# Self-Test: Binder Substitutions Against a PBP Family Phospholipid-Binding Protein

The target is a PBP family phospholipid-binding protein from *Halanaerobium saccharolyticum*.

Target sequence: MCAERADLKIISDFSYDNQVDSRYTAIGENISPPLRIENLDEDADTLAIVLNDADAEIERTTHWLIWNIPAVIDNIQGNIPMNLKKVPELDGAYQGKNDFGDIGYRGPALASSTFEKPHTYRLIVYVLDQAIELEPGAGEKELLEAMKGKIIQKGFLSGNYQP

Starting binder sequence: QLPSVAELRAMLAAQRRGRERPRYDPEADVDGGGSSPKAHESKNELTPEQARNFKKRNPKVYSQEDLQQRALRRLQ

Predicted starting complex, target first:
């Protein structure tokens, strides 16, 4: 009989009133949001964060990938530097390549007149019981594959964006 | 004097041996397959004032000592 884990709670000003805060959009300040993580399982070792566009036409569009954040860091600073494959401020966590060709965070971005509805963006936090072996600069598919079998909690925060 | 963060994390890993718990599929909410637990959606209910003040309450970069103490508390 397996013990259930607590629901992961993610607190961030990434979105307010179901809308992405303009600071975190590509035409705004284009910086990563800060996050506070609560209810981490006793077995938590590392965190991974993915921001993607759930409403992209063909596949999810990846805006941010970061992994191997030590779970003892449960209050993650905003504005993690772009083009930084290894993040010293997060004890050497690795950033991946977003679908815009850059290492690090790219805020929500839509062509101003081409969409009929807002897109939902999900800021997803994975809690793992171990670090993963994955070179920095990897994409979302590689990250998801590397995390298989290692995720002990998963939660997310959503926000809508329409230019 | 305190064990390194790496040593403390290794001690936490050793404590996990023999404890089997359900695992999340990173893609489960797409397929919905099996008995994989569903991801929890957090509803961010910060007031406008709380949202503005959220940035002020974020910690500075944690020192190695801060990380060691946090890891040690988890071993307790």

Every structure, contact and change in binding described here was computed by a structure prediction model; nothing was measured in the lab.

## K60F

Q: K60 lies in the binder's loop between helices 2 and 3, where it makes no lasting contact with the target. How would binding to the target shift if the binder took on K60F?

A: It would probably strengthen, so K60F is carried forward. The new F60 rests against the target's N75. A likely reason is that the broad aromatic ring covers a surface the lysine left untouched.

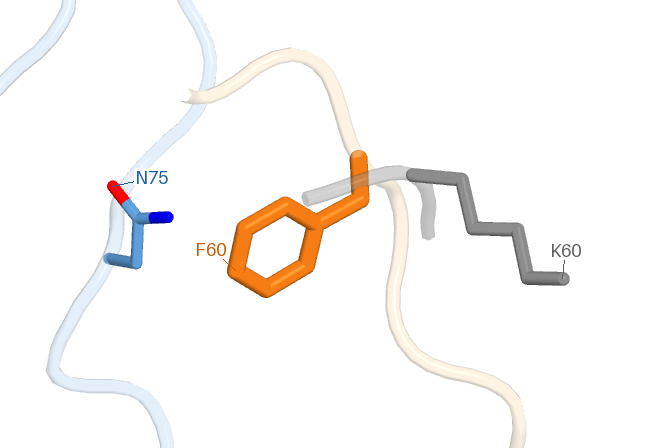
Close-up of K60F, with the old side chain in gray, the new one in orange and the target's N75 in blue. In every panel, a dashed line is a polar contact in that particular model; the discussion ignores those that don't recur across predictions.

## Y24S with Q64D

Q: Y24, in the loop after the binder's first helix, pairs backbone to backbone with the target's G149, K150 and I151, and its side chain packs on I151. Q64, in helix 3, hydrogen-bonds to the target's D91. What happens to affinity for the target when Y24S and Q64D are introduced together?

A: Affinity is predicted to fall, and the best design so far stays as it was. Neither new residue is placed with confidence, so the contacts say little. Serine is too small to replace tyrosine's packing, and D64 would put a negative charge near D91, but this pair cannot show which substitution matters more.

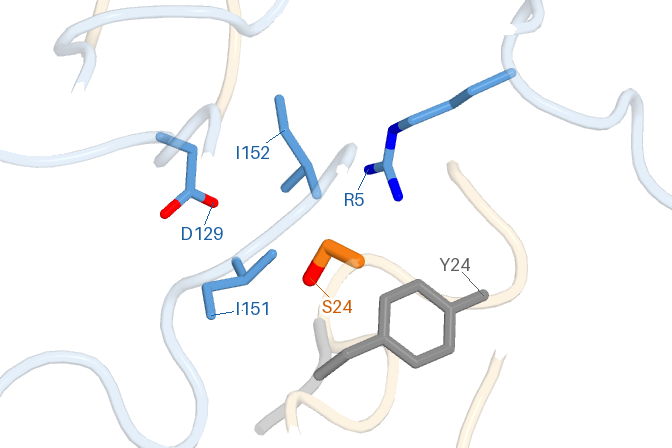
Close-up of Y24S, with the variant laid onto the earlier design's pose and the target's R5, D129, I151 and I152 drawn.

## Y24E

Q: Here Y24, with the same backbone pairing and the same packing on the target's I151, changes alone. Does Y24E leave the binder binding the target better or worse than the best design so far?

A: Worse, by prediction, and it is dropped. E24 keeps no lasting contact with the target, and the binder's neighboring R23 and D25 lose some of theirs. The probable cause is that a charged side chain is a poor substitute for an aromatic one beside an isoleucine.

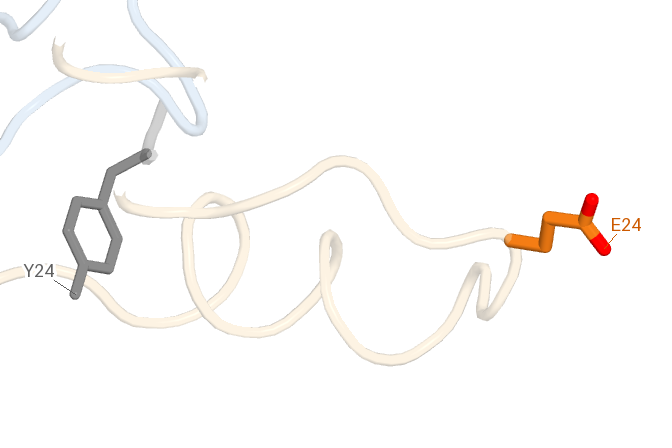
Close-up of Y24E, with the old binder laid onto the new pose and no target residue close enough to be drawn.

## A39T

Q: A39, in the long loop before helix 2, packs on the target's K154 and F156. How would binding to the target shift if the binder took on A39T?

A: It would probably not shift, and the substitution is not kept. T39 packs on the same two residues, and the binder's E41 gains a hydrogen bond to the target's S158. Threonine is only a little larger than alanine, which may be why so little changes.

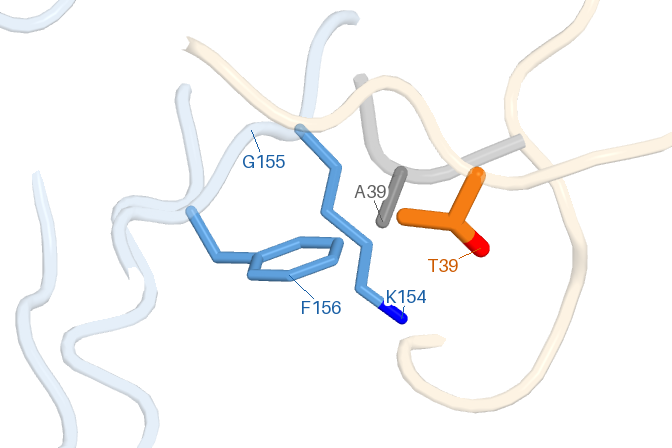
Close-up of A39T, with the target's K154, G155 and F156 drawn.

## L67R

Q: L67, in helix 3 of the binder, packs on the target's V72, I73 and D91. What happens to affinity for the target when L67R is introduced?

A: Affinity is expected to fall, and L67 stays. R67 has no confidently predicted position, so its new contacts cannot be read. The likely loss is greasy packing against V72 and I73, which a charged side chain replaces poorly, even with the acidic D91 nearby.

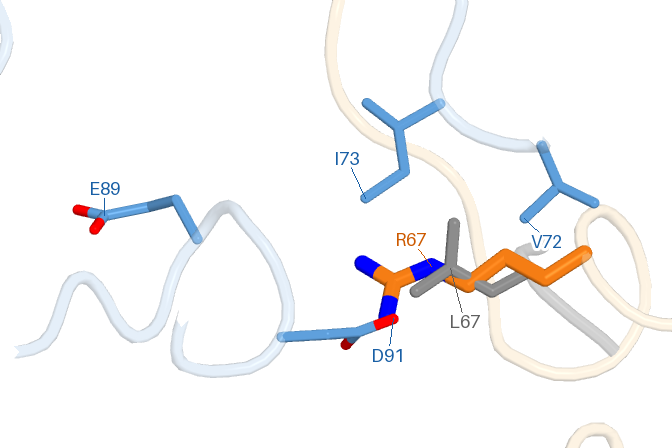
Close-up of L67R, with the target's V72, I73, E89 and D91 drawn.

## H40R

Q: H40, in the loop before helix 2, packs on the target's D7, while its backbone pairs with that of K154 and F156. Does H40R leave the binder binding the target better or worse than the best design so far?

A: Neither; predicted binding looks about equal, and the substitution is not kept. R40 forms a salt bridge with D7, as opposite charges would suggest, but the backbone pairing with K154 is lost. The gain and the loss may offset each other.

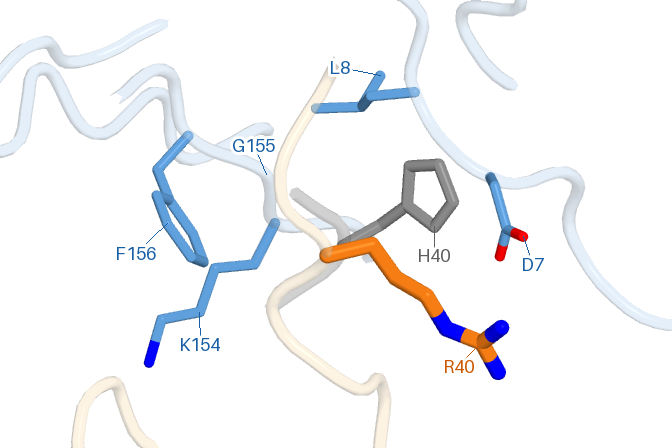
Close-up of H40R, with the target's D7, L8, K154, G155 and F156 drawn.

## P59N

Q: P59 sits in the loop just after helix 2, beside F60, and has no lasting contact with the target. How would binding to the target shift if the binder took on P59N?

A: It would probably strengthen by a large margin, and P59N is carried forward. N59 itself only grazes the target's Q77, too little to explain the gain. Its neighbors do more: N58 gains a backbone hydrogen bond to N75, and Y62 one to D74. Perhaps the loop sits better without the rigid proline, though the contacts don't prove it.

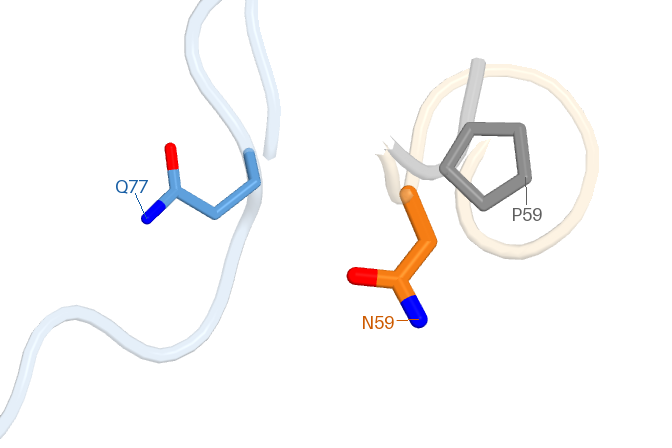
Close-up of P59N, with the target's Q77 drawn.

## A71L

Q: A71, in helix 3, has only a marginal contact with the target's V72. What happens to affinity for the target when A71L is introduced into the binder?

A: Affinity is predicted to hold steady, and A71L is not carried forward on its own. L71 does pack on V72, as a larger greasy side chain could, but the binder's R9 loses its packing on the target's P70, which may cancel the benefit.

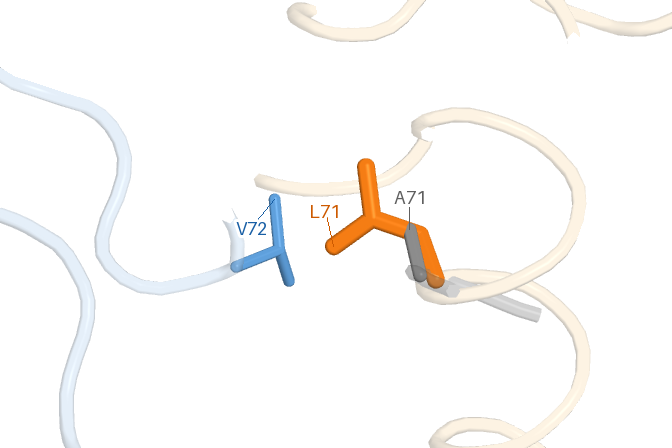
Close-up of A71L, with the target's V72 drawn.

## S42W with V61R

Q: S42, in the loop before helix 2, packs on the target's I10, hydrogen-bonds to its backbone, and pairs backbone to backbone with F156. V61, in the loop before helix 3, packs on the target's Q77 and E89. Do S42W and V61R together leave the binder binding better or worse than the best design so far?

A: Much worse, by prediction, and both are dropped. W42 keeps the old contacts and adds K9, while R61 trades its packing for a salt bridge with E89. Elsewhere, R21 loses its salt bridge with the target's E42. The contacts do not settle which substitution does the harm.

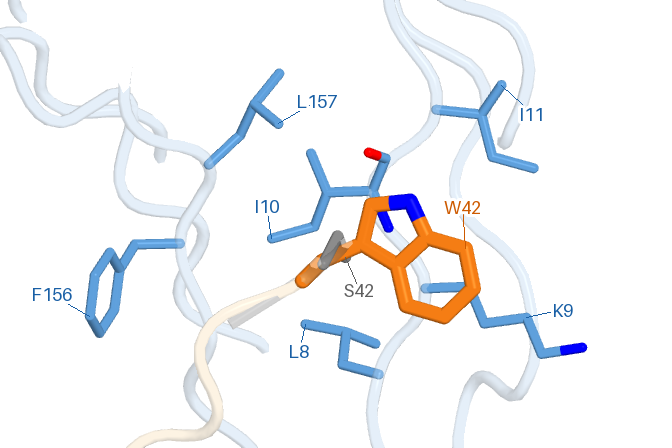
Close-up of S42W, with the target's L8, K9, I10, I11, F156 and L157 drawn.

## K55Y

Q: K55, in helix 2 of the binder, packs on the target's I31 and P34. How would binding to the target shift if the binder took on K55Y?

A: It would probably not shift, and K55Y is not kept here. Yet Y55 touches more of the target, adding R23, Y24 and G78 to the old pair, as a broad aromatic ring might. Contacts lost by the binder's P22 and R23 may explain why no net gain is predicted.

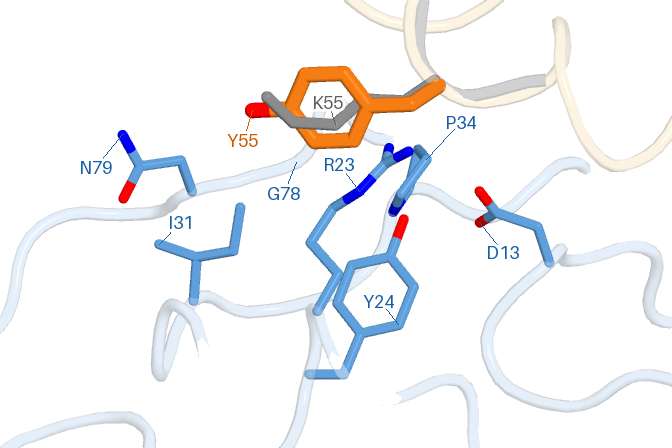
Close-up of K55Y, with the target's D13, R23, Y24, I31, P34, G78 and N79 drawn.

## D66E

Q: D66, in helix 3, has no lasting contact with the target. What happens to affinity for the target when D66E is introduced into the binder?

A: Affinity is predicted to hold steady, and D66 stays. E66 makes no lasting contact either. The charge is unchanged and the side chain only slightly longer, so a neutral result is unsurprising.

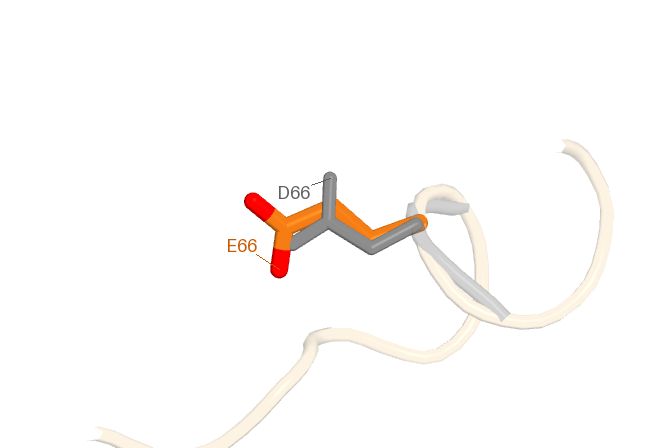
Close-up of D66E, with no target residue close enough to be drawn.

## R74Y

Q: R74, near the end of helix 3, uses its side chain to hydrogen-bond to the backbone of the target's E42 and A44. Does R74Y leave the binder binding the target better or worse than the best design so far?

A: Worse, by prediction, so R74 is retained. Y74 finds no lasting contact, and the binder's R16 also loses a hydrogen bond to the backbone of D129. Tyrosine probably fails because it lacks arginine's positive charge and reach beside this acidic stretch.

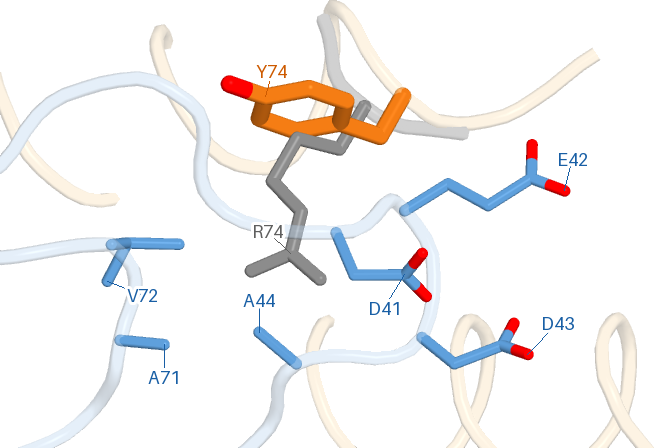
Close-up of R74Y, with the target's D41, E42, D43, A44, A71 and V72 drawn.

## R9K

Q: R9, in helix 1, forms a salt bridge with the target's D45 and packs on P70. How would binding to the target shift if the binder took on R9K?

A: It would probably weaken sharply, and R9 is retained. K9 still packs on P70 but loses the salt bridge. Since the charge is the same, the shorter reach of lysine is a plausible cause. Contacts around the binder's R23 also rearrange.

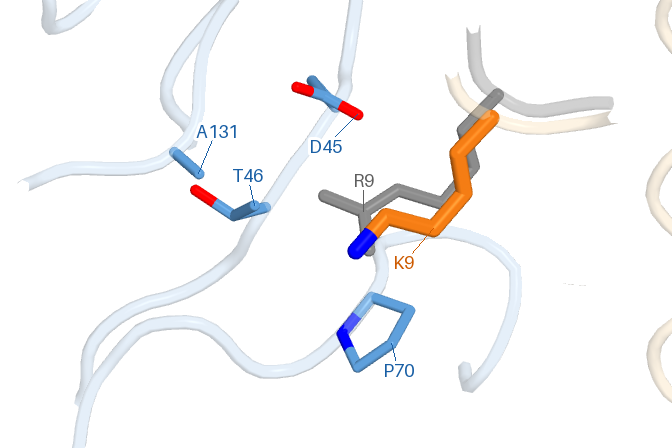
Close-up of R9K, with the target's D45, T46, P70 and A131 drawn.

## V61K

Q: V61, in the loop before helix 3, packs on the target's Q77 and E89. What happens to affinity for the target when V61K is introduced alone?

A: Affinity is expected to fall, and V61 stays. K61 forms a salt bridge with E89, but the packing goes, as does N58's backbone hydrogen bond to N75. The new charge pair seemingly does not repay those losses.

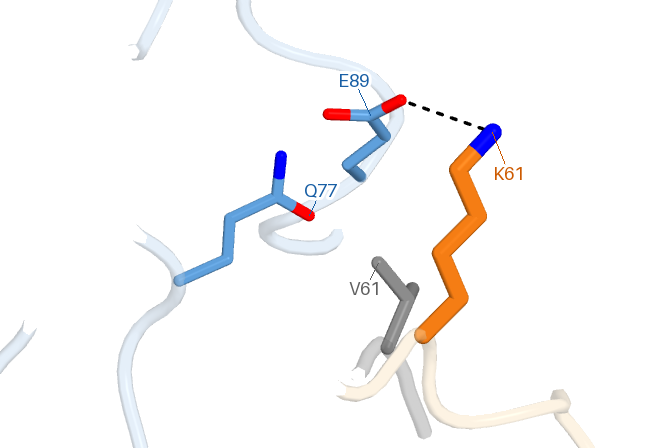
Close-up of V61K, with the target's Q77 and E89 drawn.

## F54K

Q: F54, in helix 2, packs on the target's I11, S12, D13 and P34. Does F54K leave the binder binding the target better or worse than the best design so far?

A: Much worse, by prediction, and F54 is retained. K54 only grazes I11 and R36. The likely reason is the loss of a large aromatic surface, with the added positive charge now near the target's own arginine.

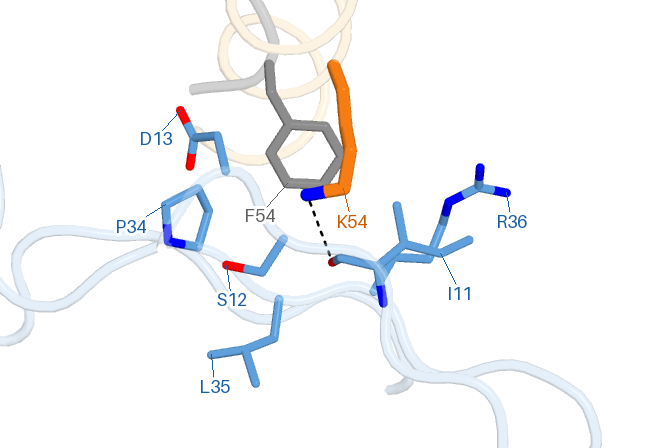
Close-up of F54K, with the target's I11, S12, D13, P34, L35 and R36 drawn.

## K55Y with A71L

Q: K55 packs on the target's I31 and P34 from helix 2, and A71 just reaches V72 from helix 3. How would binding to the target shift if the binder took on K55Y and A71L together?

A: It would probably strengthen, and both are carried forward. Y55 packs on R23, Y24, I31, P34 and G78, and L71 packs on V72. Each alone was predicted neutral, so the gain belongs to the pair; added aromatic and greasy surface may be the reason.

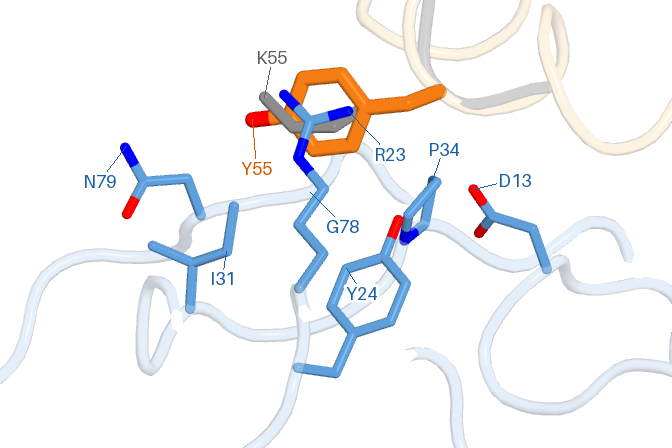
Close-up of K55Y, with the target's D13, R23, Y24, I31, P34, G78 and N79 drawn.

## E27K with R70P

Q: E27, in the loop after helix 1, forms a salt bridge with the target's R60, though it also sits near the like-charged E140. R70, in helix 3, packs on V72, hydrogen-bonds to its backbone and forms a salt bridge with D74. What happens to affinity for the target when E27K and R70P are introduced together?

A: Affinity is predicted to fall steeply, and both are dropped. K27 has no lasting contact, and P70 only brushes V72. Both lost salt bridges fit the result, but their shares cannot be separated.

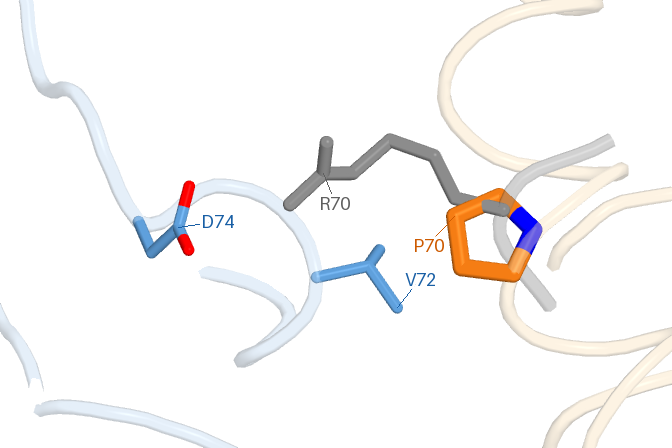
Close-up of R70P, with the target's V72 and D74 drawn.

## K38Q

Q: K38, in the loop before helix 2, makes only a fleeting contact with the target's K154. Does K38Q leave the binder binding the target better or worse than the best design so far?

A: Neither; predicted binding looks about equal, and K38 stays. Q38 makes the same slight contact, so removing the charge appears to matter little here.

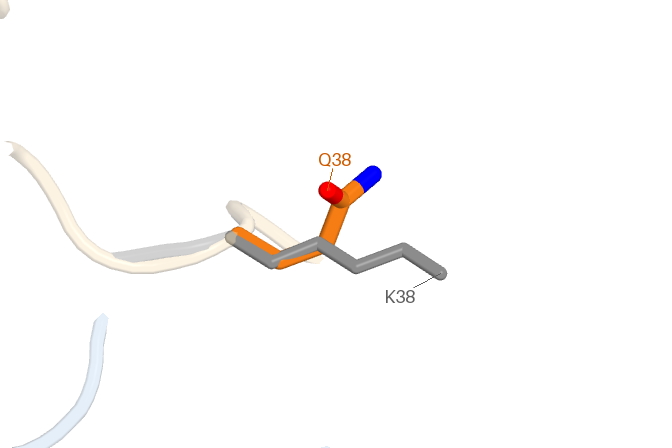
Close-up of K38Q, with no target residue close enough to be drawn.

## E45D

Q: E45, in the loop leading to helix 2, forms a salt bridge with the target's K9. How would binding to the target shift if the binder took on E45D?

A: It would probably not shift, and E45 stays. D45 keeps the salt bridge with K9, which suggests that the negative charge matters more than the side chain's length.

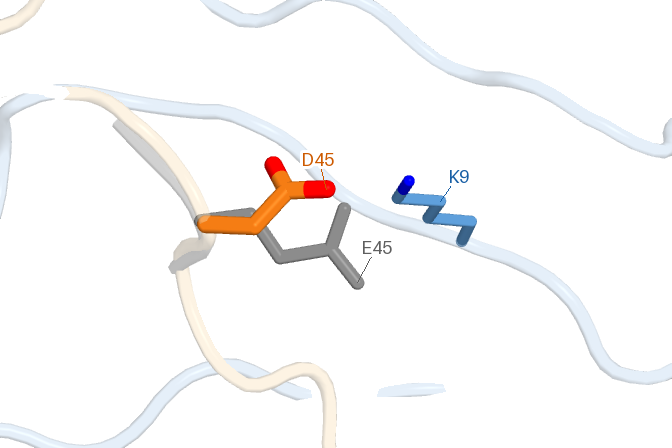
Close-up of E45D, with the target's K9 drawn.

## The Best Design Overall

The best design overall carries K60F, P59N, K55Y and A71L, and is predicted to bind far better than the starting binder.

Final binder sequence: QLPSVAELRAMLAAQRRGRERPRYDPEADVDGGGSSPKAHESKNELTPEQARNFYKRNNFVYSQEDLQQRLLRRLQ

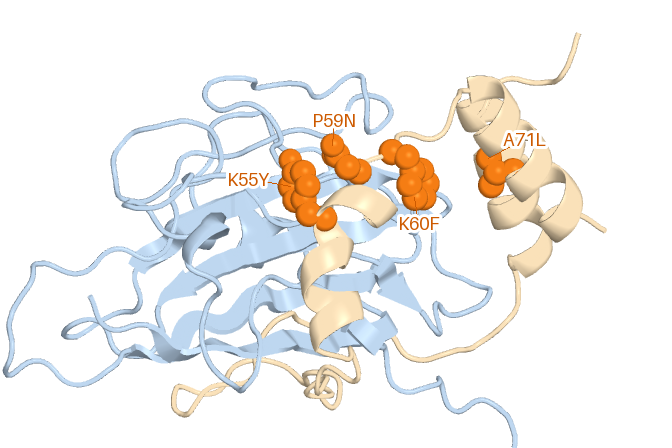
The whole final complex, with the target in pale blue, the binder in pale orange and the side chains that differ from the start as orange spheres.

## What This Target Wants From a Binder

The predictions favor arginines facing the target's acidic stretch from D41 to D45. R9 and R74 both appear to matter: lysine falls well short at position 9, and tyrosine fails at 74. R16, R19 and R21 reach the same stretch but were never varied.

They also favor greasy or aromatic side chains at a second set of positions. F54 covers I11 and P34, L67 covers V72 and I73, Y24 packs on I151, and V61 packs on Q77 and E89. Charged replacements are best avoided there, even where an acidic residue is near: lysine at 61 gains a salt bridge and is still predicted to weaken binding.

In the loop after helix 2, asparagine at 59 and phenylalanine at 60 are favored, though the first works for reasons the contacts only partly show. Tyrosine at 55 and leucine at 71 help as a pair, not singly.

Positions 38, 39, 40, 45 and 66 tolerated the changes tried. Doubt remains over S42, Q64, E27 and R70, which changed only alongside another residue. Keeping them is the cautious choice.